Biochemist: A methionine ringed by the binder's aromatic side chains marks this site on our target, the phage tail assembly chaperone protein (E, or 41 or 14) from Micrococcales.

The target sequence, possibly a single domain, is: MTTSTPAKKTMGPKRKGKKQYAQVTFPFEGFEGDFTLPKISTIPIGILAGLDEGEMAKFGKFLDEYAPGTSEAFLDLDSDELGDFMKAWSEAGGDNTPKSSN

The starting minibinder, 87 residues long, is: SRYMRLLVEFLYLFLQAFMRYLKLEREKRQIEELREEVEETGDEELERELRRREKEYREAKRDFEEYFKEVRPPLRKLFKRILEAMR

Co-folded model of the target and the binder:
């Protein structure tokens, strides 16, 4: 008589389809083809928090989910190119850079 | 904006570490492939190369771990500032 089982199975919480990360596509000197990356301003905070745990693999998975092969392209990027790369990435997203810098 | 500047600074430091991490992982995979070849062939020249690369890998990994210990505090500070800027 005491049937306390749920009357109907409800789906647990599911991610709503509103979380679409804007992508940017840009060329970079020395590479064939374009990079496709998430717009920097839309990168989810959760992957940034994983840095306290020291896990680099989580970021690689994030990149590969957005654009397969991106981790391989980073293997070919030199450390001294990273500054210019970040600038190209930021500009492709339409992020403001200071126009009047000293 | 301040949020974007902080995020770009954070990513710059993180990506420097990430690129080193990827190179270490690639070397680790190449060492595993070389080890399999040594086991299959018994080639003494390849075994000497394997031992050399293993030693160099352990040193590079240790250097990376020391490097990342020093990078982690400024990354945490930037992350905290990013969270504060989101308010």
């Amino acid at each position: 008589m005491t049937t306390s089982t749920p009357a109907k199975k409800t789906m647990g919480p599911k991610r709503k389809g509103k979380k679409q990360y804007a992508q940017v596509t840009f060329p970079f000197e020395g590479f064939e083809g374009d990079f496709t990356l998430p717009k920097i301003s839309t990168i989810p905070i959760g992957i940034l928090a994983g840095l306290d745990e020291g896990e680099m693999a989580k970021f690689g998975k994030f990149l590969d989910e957005y654009a397969p092969g991106t981790s391989e392209a980073f293997l070919d990027l030199d450390s001294d190119e990273l500054g210019d790369f970040m600038k190209a990435w930021s500009e492709a997203g339409g992020d403001n850079t200071p126009k009047s810098s000293n | 904006s301040r949020y974007m500047r902080l995020l770009v600074e954070f990513l710059y430091l993180f990506l420097q570490a990430f690129m080193r991490y990827l190179k270490l992982e690639r070397e680790k995979r190449q060492i595993e492939e070389l080890r399999e070849e040594v086991e299959e062939t018994g080639d003494e020249e390849l075994e000497r190369e394997l031992r050399r690369r293993e030693k160099e890998y352990r040193e590079a990994k240790r250097d990376f771990e020391e490097y990342f210990k020093e990078v982690r505090p400024p990354l945490r500070k930037l992350f905290k500032r990013i969270l504060e800027a989101m308010r």

Structural biologist: Nothing here is measured; the structures and all effects on binding are computed predictions. The binder's first helix lies along a largely hydrophobic surface that includes that methionine, target Met56. Its second helix also reaches Met56, along with target Ile45, Leu48 and Ala49.

Biochemist: What does K23R+E84A do? Binder Lys23 rests against target Leu75, while binder Glu84 has no regular partner on the target.

Structural biologist: Predicted binding is about the same, so the starting design remains the incumbent, the best so far and the basis for the next variant. Arg23 only grazes Leu75, and Ala84 stays out of the interface.

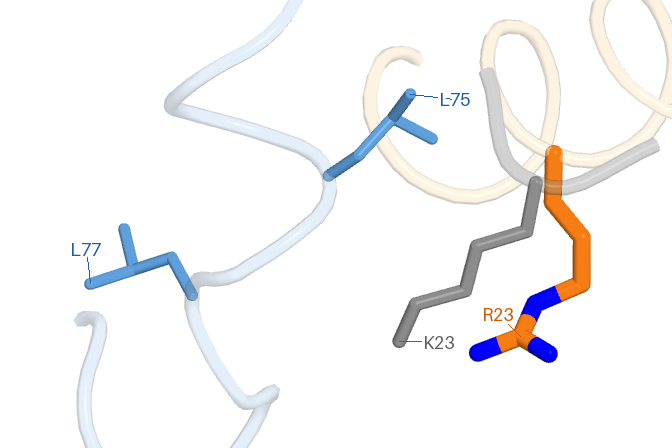
K23R near target Leu75 and Leu77, with the old side chain gray, the new one orange and target residues blue. Throughout, dashed lines are the polar contacts of just the one model drawn; a bond that most other predictions lack is treated as absent in the text.

Biochemist: And R72L, where the arginine brushes target Leu51 and Asp52?

Structural biologist: The modelled interaction hardly changes. Leucine settles against Leu51, but binder Met86 loses target Ile45, so gain and loss may cancel.

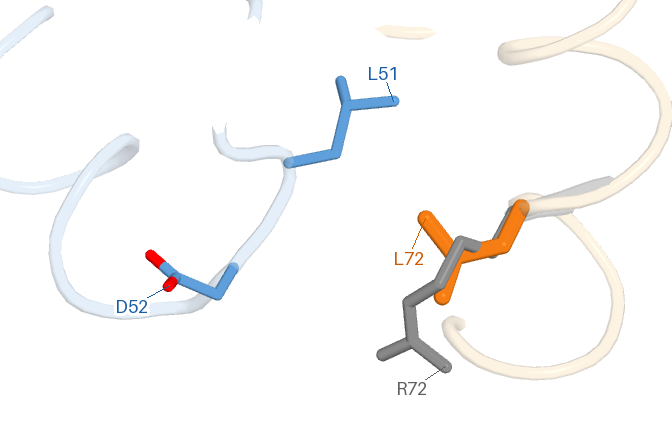
R72L beside target Leu51 and Asp52.

Biochemist: Binder Phe18 sits among target Met56, Phe59, Gly60 and Leu63. How does F18Y fare?

Structural biologist: It is predicted to bind about as well. Tyrosine trades Leu63 for target Phe74 and keeps the rest, suggesting room for its hydroxyl.

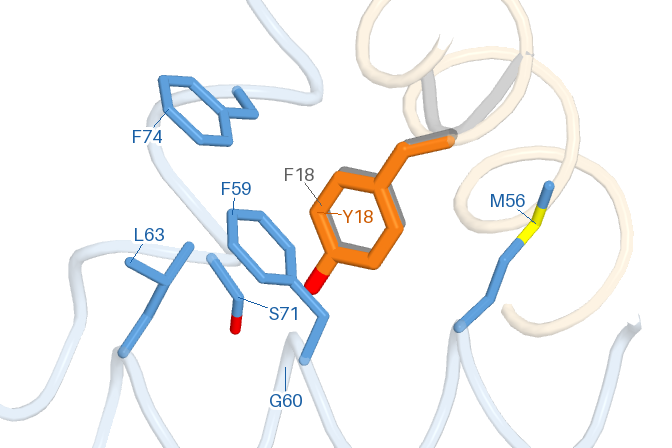
F18Y among target Met56, Phe59, Gly60, Leu63 and Phe74.

Biochemist: What about F18L, in that same pocket?

Structural biologist: That variant is predicted to bind worse. Leucine touches target Met56, Phe59 and Phe74 but misses Gly60 and Leu63, and binder Leu15 loses Phe74. An aromatic ring probably fills this space better, and Phe18 stays.

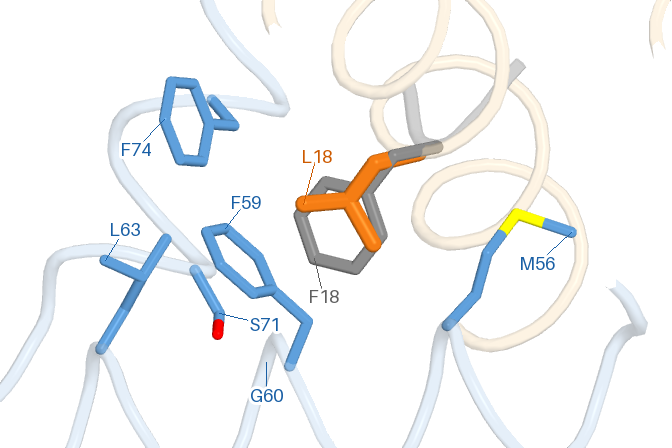
F18L among target Met56, Phe59, Gly60, Leu63 and Phe74.

Biochemist: In the second helix, binder Arg76 has no stable target contact, and Leu83 skims target Ile45. What comes of R76Y+L83M?

Structural biologist: There is no appreciable change in predicted binding. Tyr76 meets target Leu51, Met83 still skims Ile45, and binder Phe64 reaches target Glu53. Added contacts apparently need not bring an advantage.

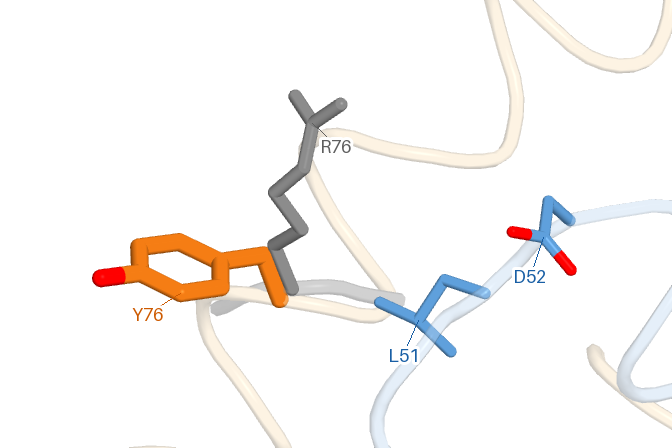
R76Y beside target Leu51 and Asp52.

Biochemist: Binder Leu15 nestles against target Phe59, Phe74 and Leu82. What happens with L15K?

Structural biologist: The modelled interaction gets far weaker, and the binder can no longer be placed reliably on the target. The likely cause is the cost of burying a charge among hydrophobic side chains.

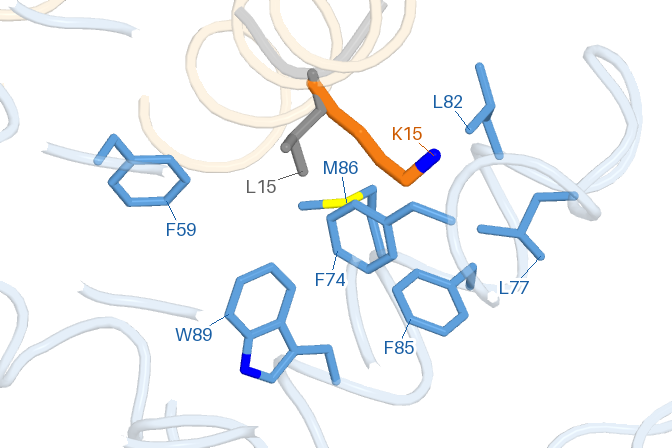
L15K amid target Phe59, Phe74, Leu82 and Trp89.

Biochemist: What of F64Y+P73E? Neither original residue consistently touches the target.

Structural biologist: The pair is predicted to bind better and becomes the incumbent. Tyr64 just grazes target Met56, and Glu73 makes no lasting contact. Elsewhere, binder Leu7, Val8 and Phe10 gain target Leu48, Met86 and Asp52, respectively. Replacing a helical proline might let the binder seat differently, but neither substitution can be credited alone.

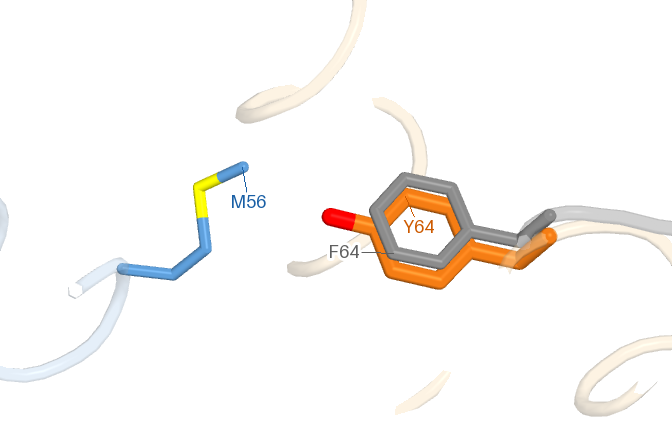
F64Y near target Met56.

Biochemist: Binder Leu11 now contacts target Ile40, Ile43 and Met86, and binder Gln16 lies against target Leu82. How does L11N+Q16S compare?

Structural biologist: It is predicted to bind far worse. Asn11 retains only target Met86, Ser16 scarcely reaches Leu82, and contacts drop away elsewhere along the helix. A polar asparagine in a greasy patch is a plausible cause, though shortening residue 16 may contribute.

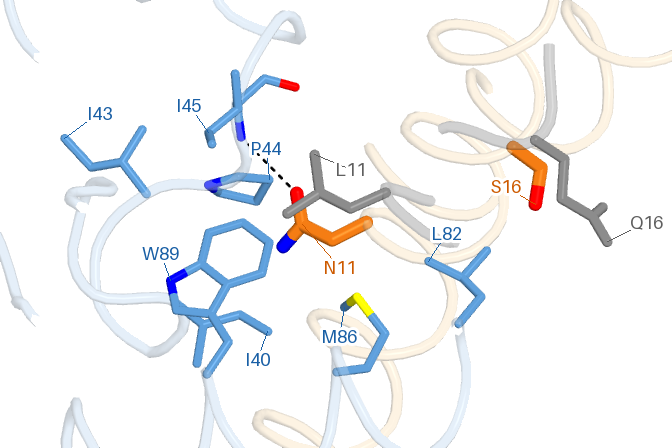
L11N+Q16S with target Ile40, Ile43, Leu82 and Met86.

Biochemist: And L15F+R26Y? The leucine occupies the pocket of target Phe59, Phe74 and Leu82, and the arginine leans on target Leu75.

Structural biologist: The modelled interaction gets weaker. Both new residues keep those partners, and Phe15 adds target Trp89. Binder Leu22 gains target Ser71, while binder Met19 loses Phe74. These contacts don't reveal which substitution is responsible.

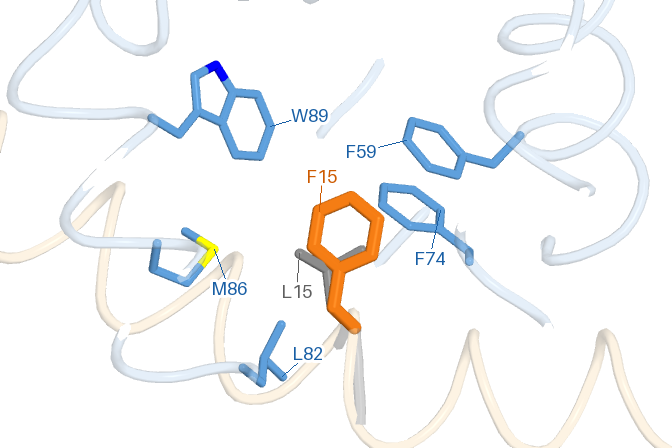
L15F amid target Phe59, Phe74, Leu82 and Trp89.

Biochemist: In the incumbent, binder Arg76 lightly touches target Asp52. What does R76H do?

Structural biologist: This variant is predicted to bind better and takes over as incumbent. Histidine sits against Asp52 and hydrogen-bonds to it, and binder Phe79 gains contact with Asp52 too. The compact ring probably positions its donor better than a long, flexible arginine.

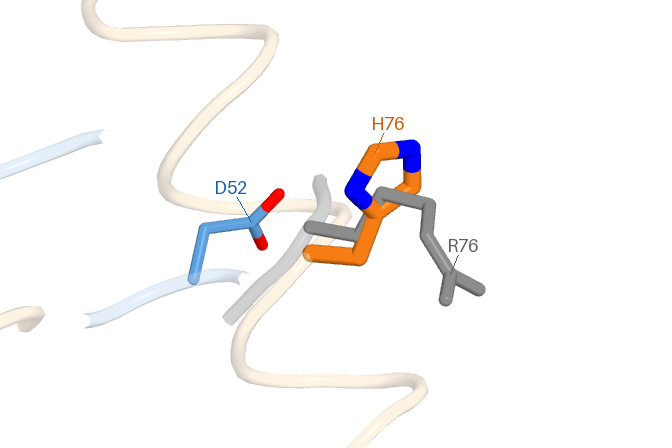
R76H beside target Asp52.

Biochemist: How about M19L, where the methionine meets target Phe74, Leu77 and Leu82?

Structural biologist: Predicted binding holds level. Leucine keeps the same partners, so either hydrophobic side chain seems to serve. The incumbent retains Met19.

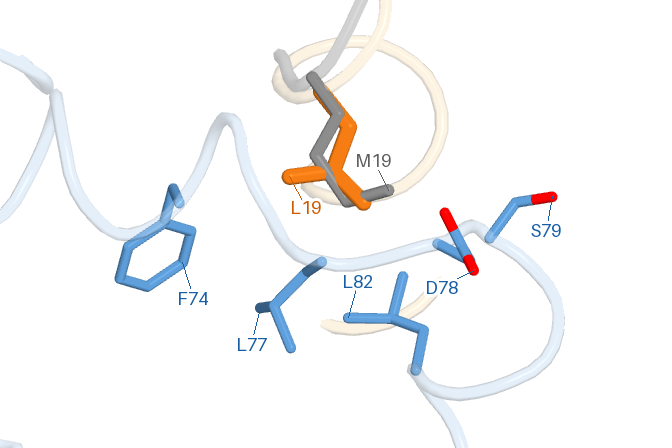
M19L near target Phe74, Leu77 and Leu82.

Biochemist: Binder Tyr21 touches target Met56, and binder Phe68 covers target Gly54 and Met56. What follows from Y21W+F68W?

Structural biologist: The modelled interaction gets stronger, and both substitutions carry forward. Trp21 keeps Met56 and adds target Ala57, while Trp68 keeps Gly54 and Met56. Broader rings may enclose the methionine more fully, though their separate contributions are unknown.

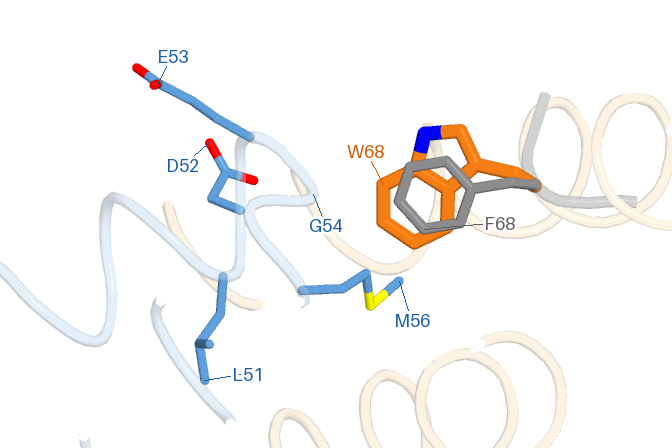
F68W near target Gly54 and Met56.

Biochemist: What about M19L+R58P? The methionine still meets target Phe74, Leu77 and Leu82, and the arginine has no regular target partner.

Structural biologist: It is predicted to bind much like the incumbent. Leu19 preserves those contacts, though binder Lys23 loses target Leu75. Proline often disturbs helices, but seems tolerated at this position.

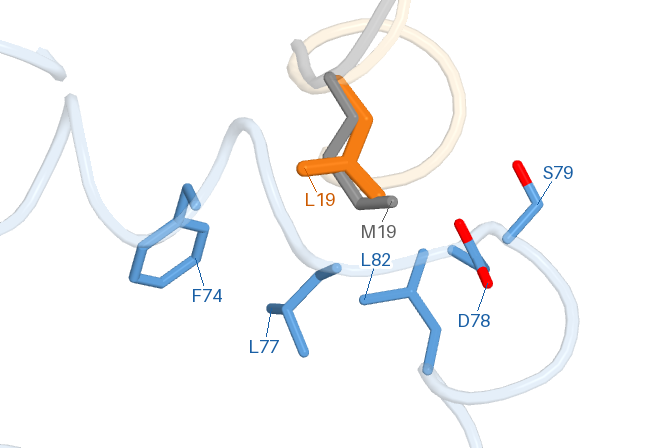
M19L with target Phe74, Leu77 and Leu82.

Biochemist: Binder Leu7 lies against target Ile40 and Leu48, and binder Lys23 against target Leu75. How does L7V+K23R do?

Structural biologist: The modelled interaction stays about as strong. Valine keeps both partners, and arginine adds a hydrogen bond to the backbone of target Leu77. Binder Val8 gains Ile40 while binder Phe79 loses target Ile45, so the changes may balance.

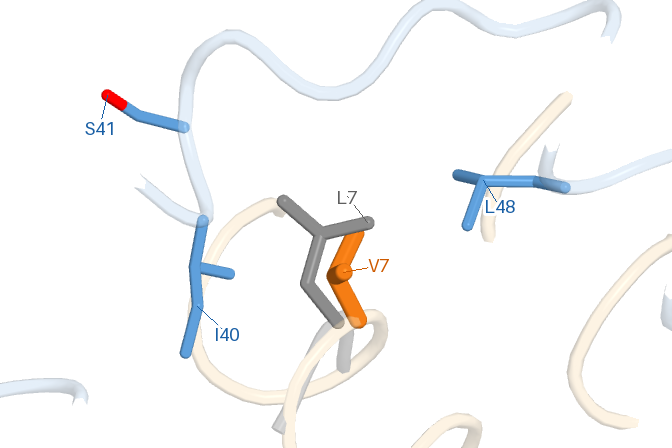
L7V near target Ile40, Ser41 and Leu48.

Biochemist: W68F+H76R restores two starting residues, replacing the tryptophan on target Gly54 and Met56 and the histidine bonded to target Asp52. What results?

Structural biologist: It is predicted to bind worse. Phe68 adds target Asp52 and Glu53, and Arg76 forms a salt bridge with Glu53. However, the hydrogen bond disappears, and binder Phe10 and Phe79 both lose Asp52. The arrangement around that aspartate may outweigh the salt bridge, although the smaller ring could also matter.

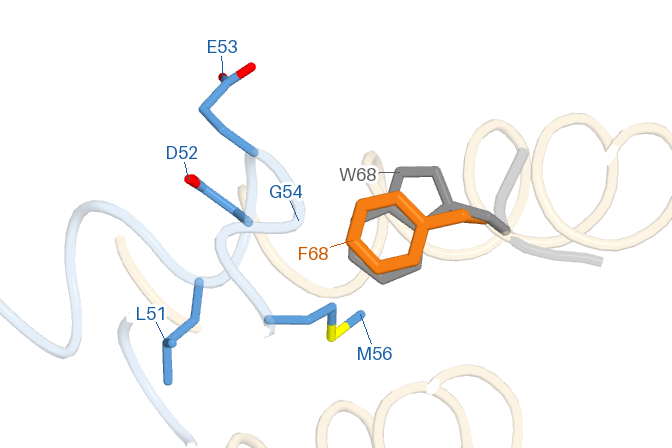
W68F near target Asp52, Glu53, Gly54 and Met56.

Biochemist: And L15F alone, replacing the leucine among target Phe59, Phe74 and Leu82?

Structural biologist: Predicted binding is essentially unchanged, so Leu15 stays. The ring again adds target Trp89, while binder Phe18 and Met19 lose Phe74, perhaps an even trade. That casts suspicion on R26Y in the earlier pair, although the incumbent has changed since.

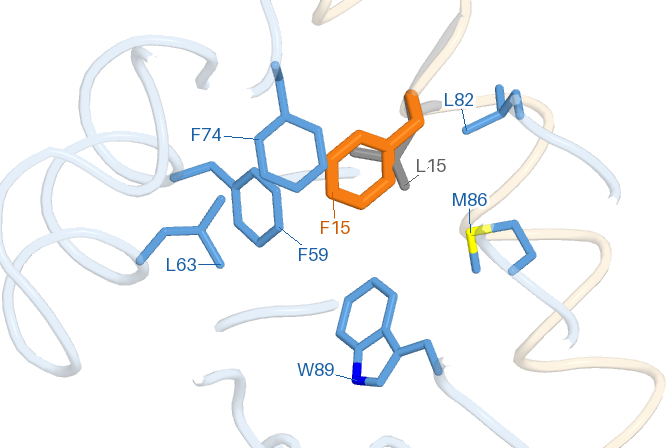
L15F among target Phe59, Phe74, Leu82 and Trp89.

Biochemist: What does K23R do by itself, where the lysine rests on target Leu75?

Structural biologist: It makes little difference to the modelled interaction. Arginine keeps Leu75 and again hydrogen-bonds to the backbone of target Leu77. That bond may merely replace one with water.

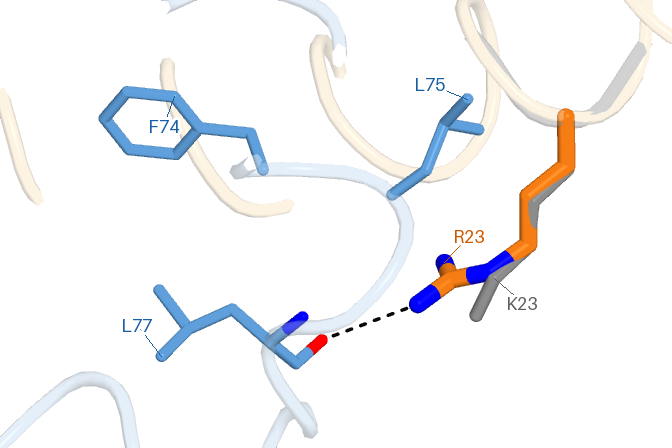
K23R beside target Phe74, Leu75 and Leu77.

Biochemist: Binder Arg26 touches target Leu75, and binder Phe79 spans target Ile45, Leu48, Ala49 and Asp52. What happens with R26W+F79R?

Structural biologist: The variant is predicted to bind far worse. Trp26 stays on target Leu75, which binder Lys23 loses. Arg79 keeps Ala49 and forms a salt bridge with Asp52, but gives up Ile45 and Leu48. Uncovering that hydrophobic patch is probably costly, though R26W may share the blame.

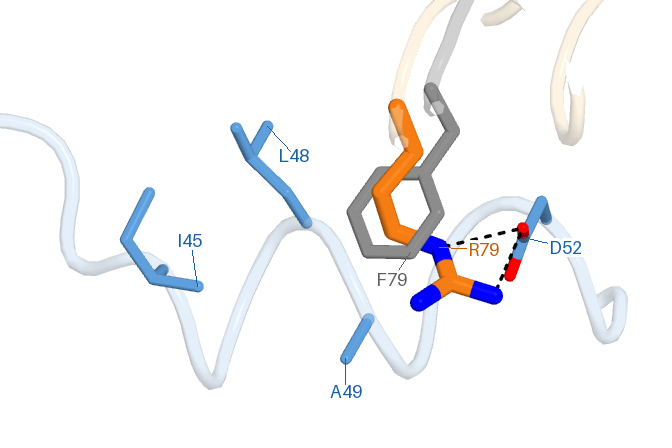
F79R beside target Ile45, Leu48, Ala49 and Asp52.

Biochemist: And V8H+F79R, changing that same phenylalanine and the valine that contacts target Met86?

Structural biologist: Here too the modelled interaction gets far weaker. His8 touches target Ile40, Met86 and Ser90, hydrogen-bonding to the serine. Arg79 bonds to the backbone of target Ala49 but again misses Ile45 and Leu48. F79R is the common suspect, though no variant isolates it.

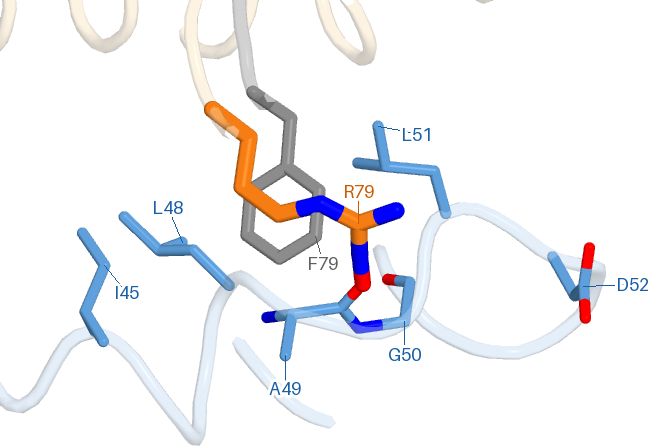
F79R with target Ile45, Leu48, Ala49 and Asp52.

Biochemist: Which design comes out best overall?

Structural biologist: The one carrying Y21W+F64Y+F68W+P73E+R76H. It is predicted to bind far better than the start, with a confidently modelled interface.

Its sequence is: SRYMRLLVEFLYLFLQAFMRWLKLEREKRQIEELREEVEETGDEELERELRRREKEYREAKRDYEEYWKEVREPLHKLFKRILEAMR

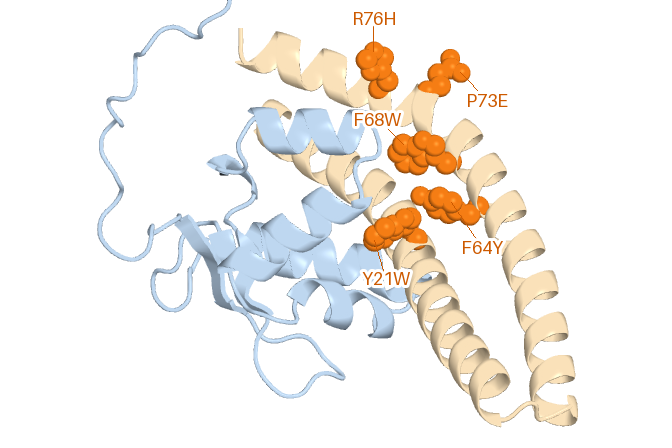
The whole final complex, with the target pale blue, the binder pale orange and side chains that differ from the start as orange spheres.

Biochemist: So what does this target want from a binder?

Structural biologist: The predictions favor a hydrophobic face on the first helix. Binder Leu11 covers target Ile40 and Met86, while binder Phe14, Leu15, Phe18 and Met19 fill the surface around target Phe59, Phe74 and Leu82. Position 15 accepts leucine or phenylalanine, and 19 accepts methionine or leucine, but 18 prefers an aromatic ring.

They also favor tryptophans together at binder 21 and 68 around target Met56, histidine at 76 to hydrogen-bond with target Asp52, and phenylalanine at 79 over target Ile45 and Leu48. Binder Tyr64 and Glu73 help as a pair despite little direct contact.

The predictions argue against a charge at binder 15 and, from paired substitutions, against a polar residue at 11 or arginine at 79. Avoid giving up hydrophobic coverage for a new salt bridge or hydrogen bond, since in these models that trade does not pay.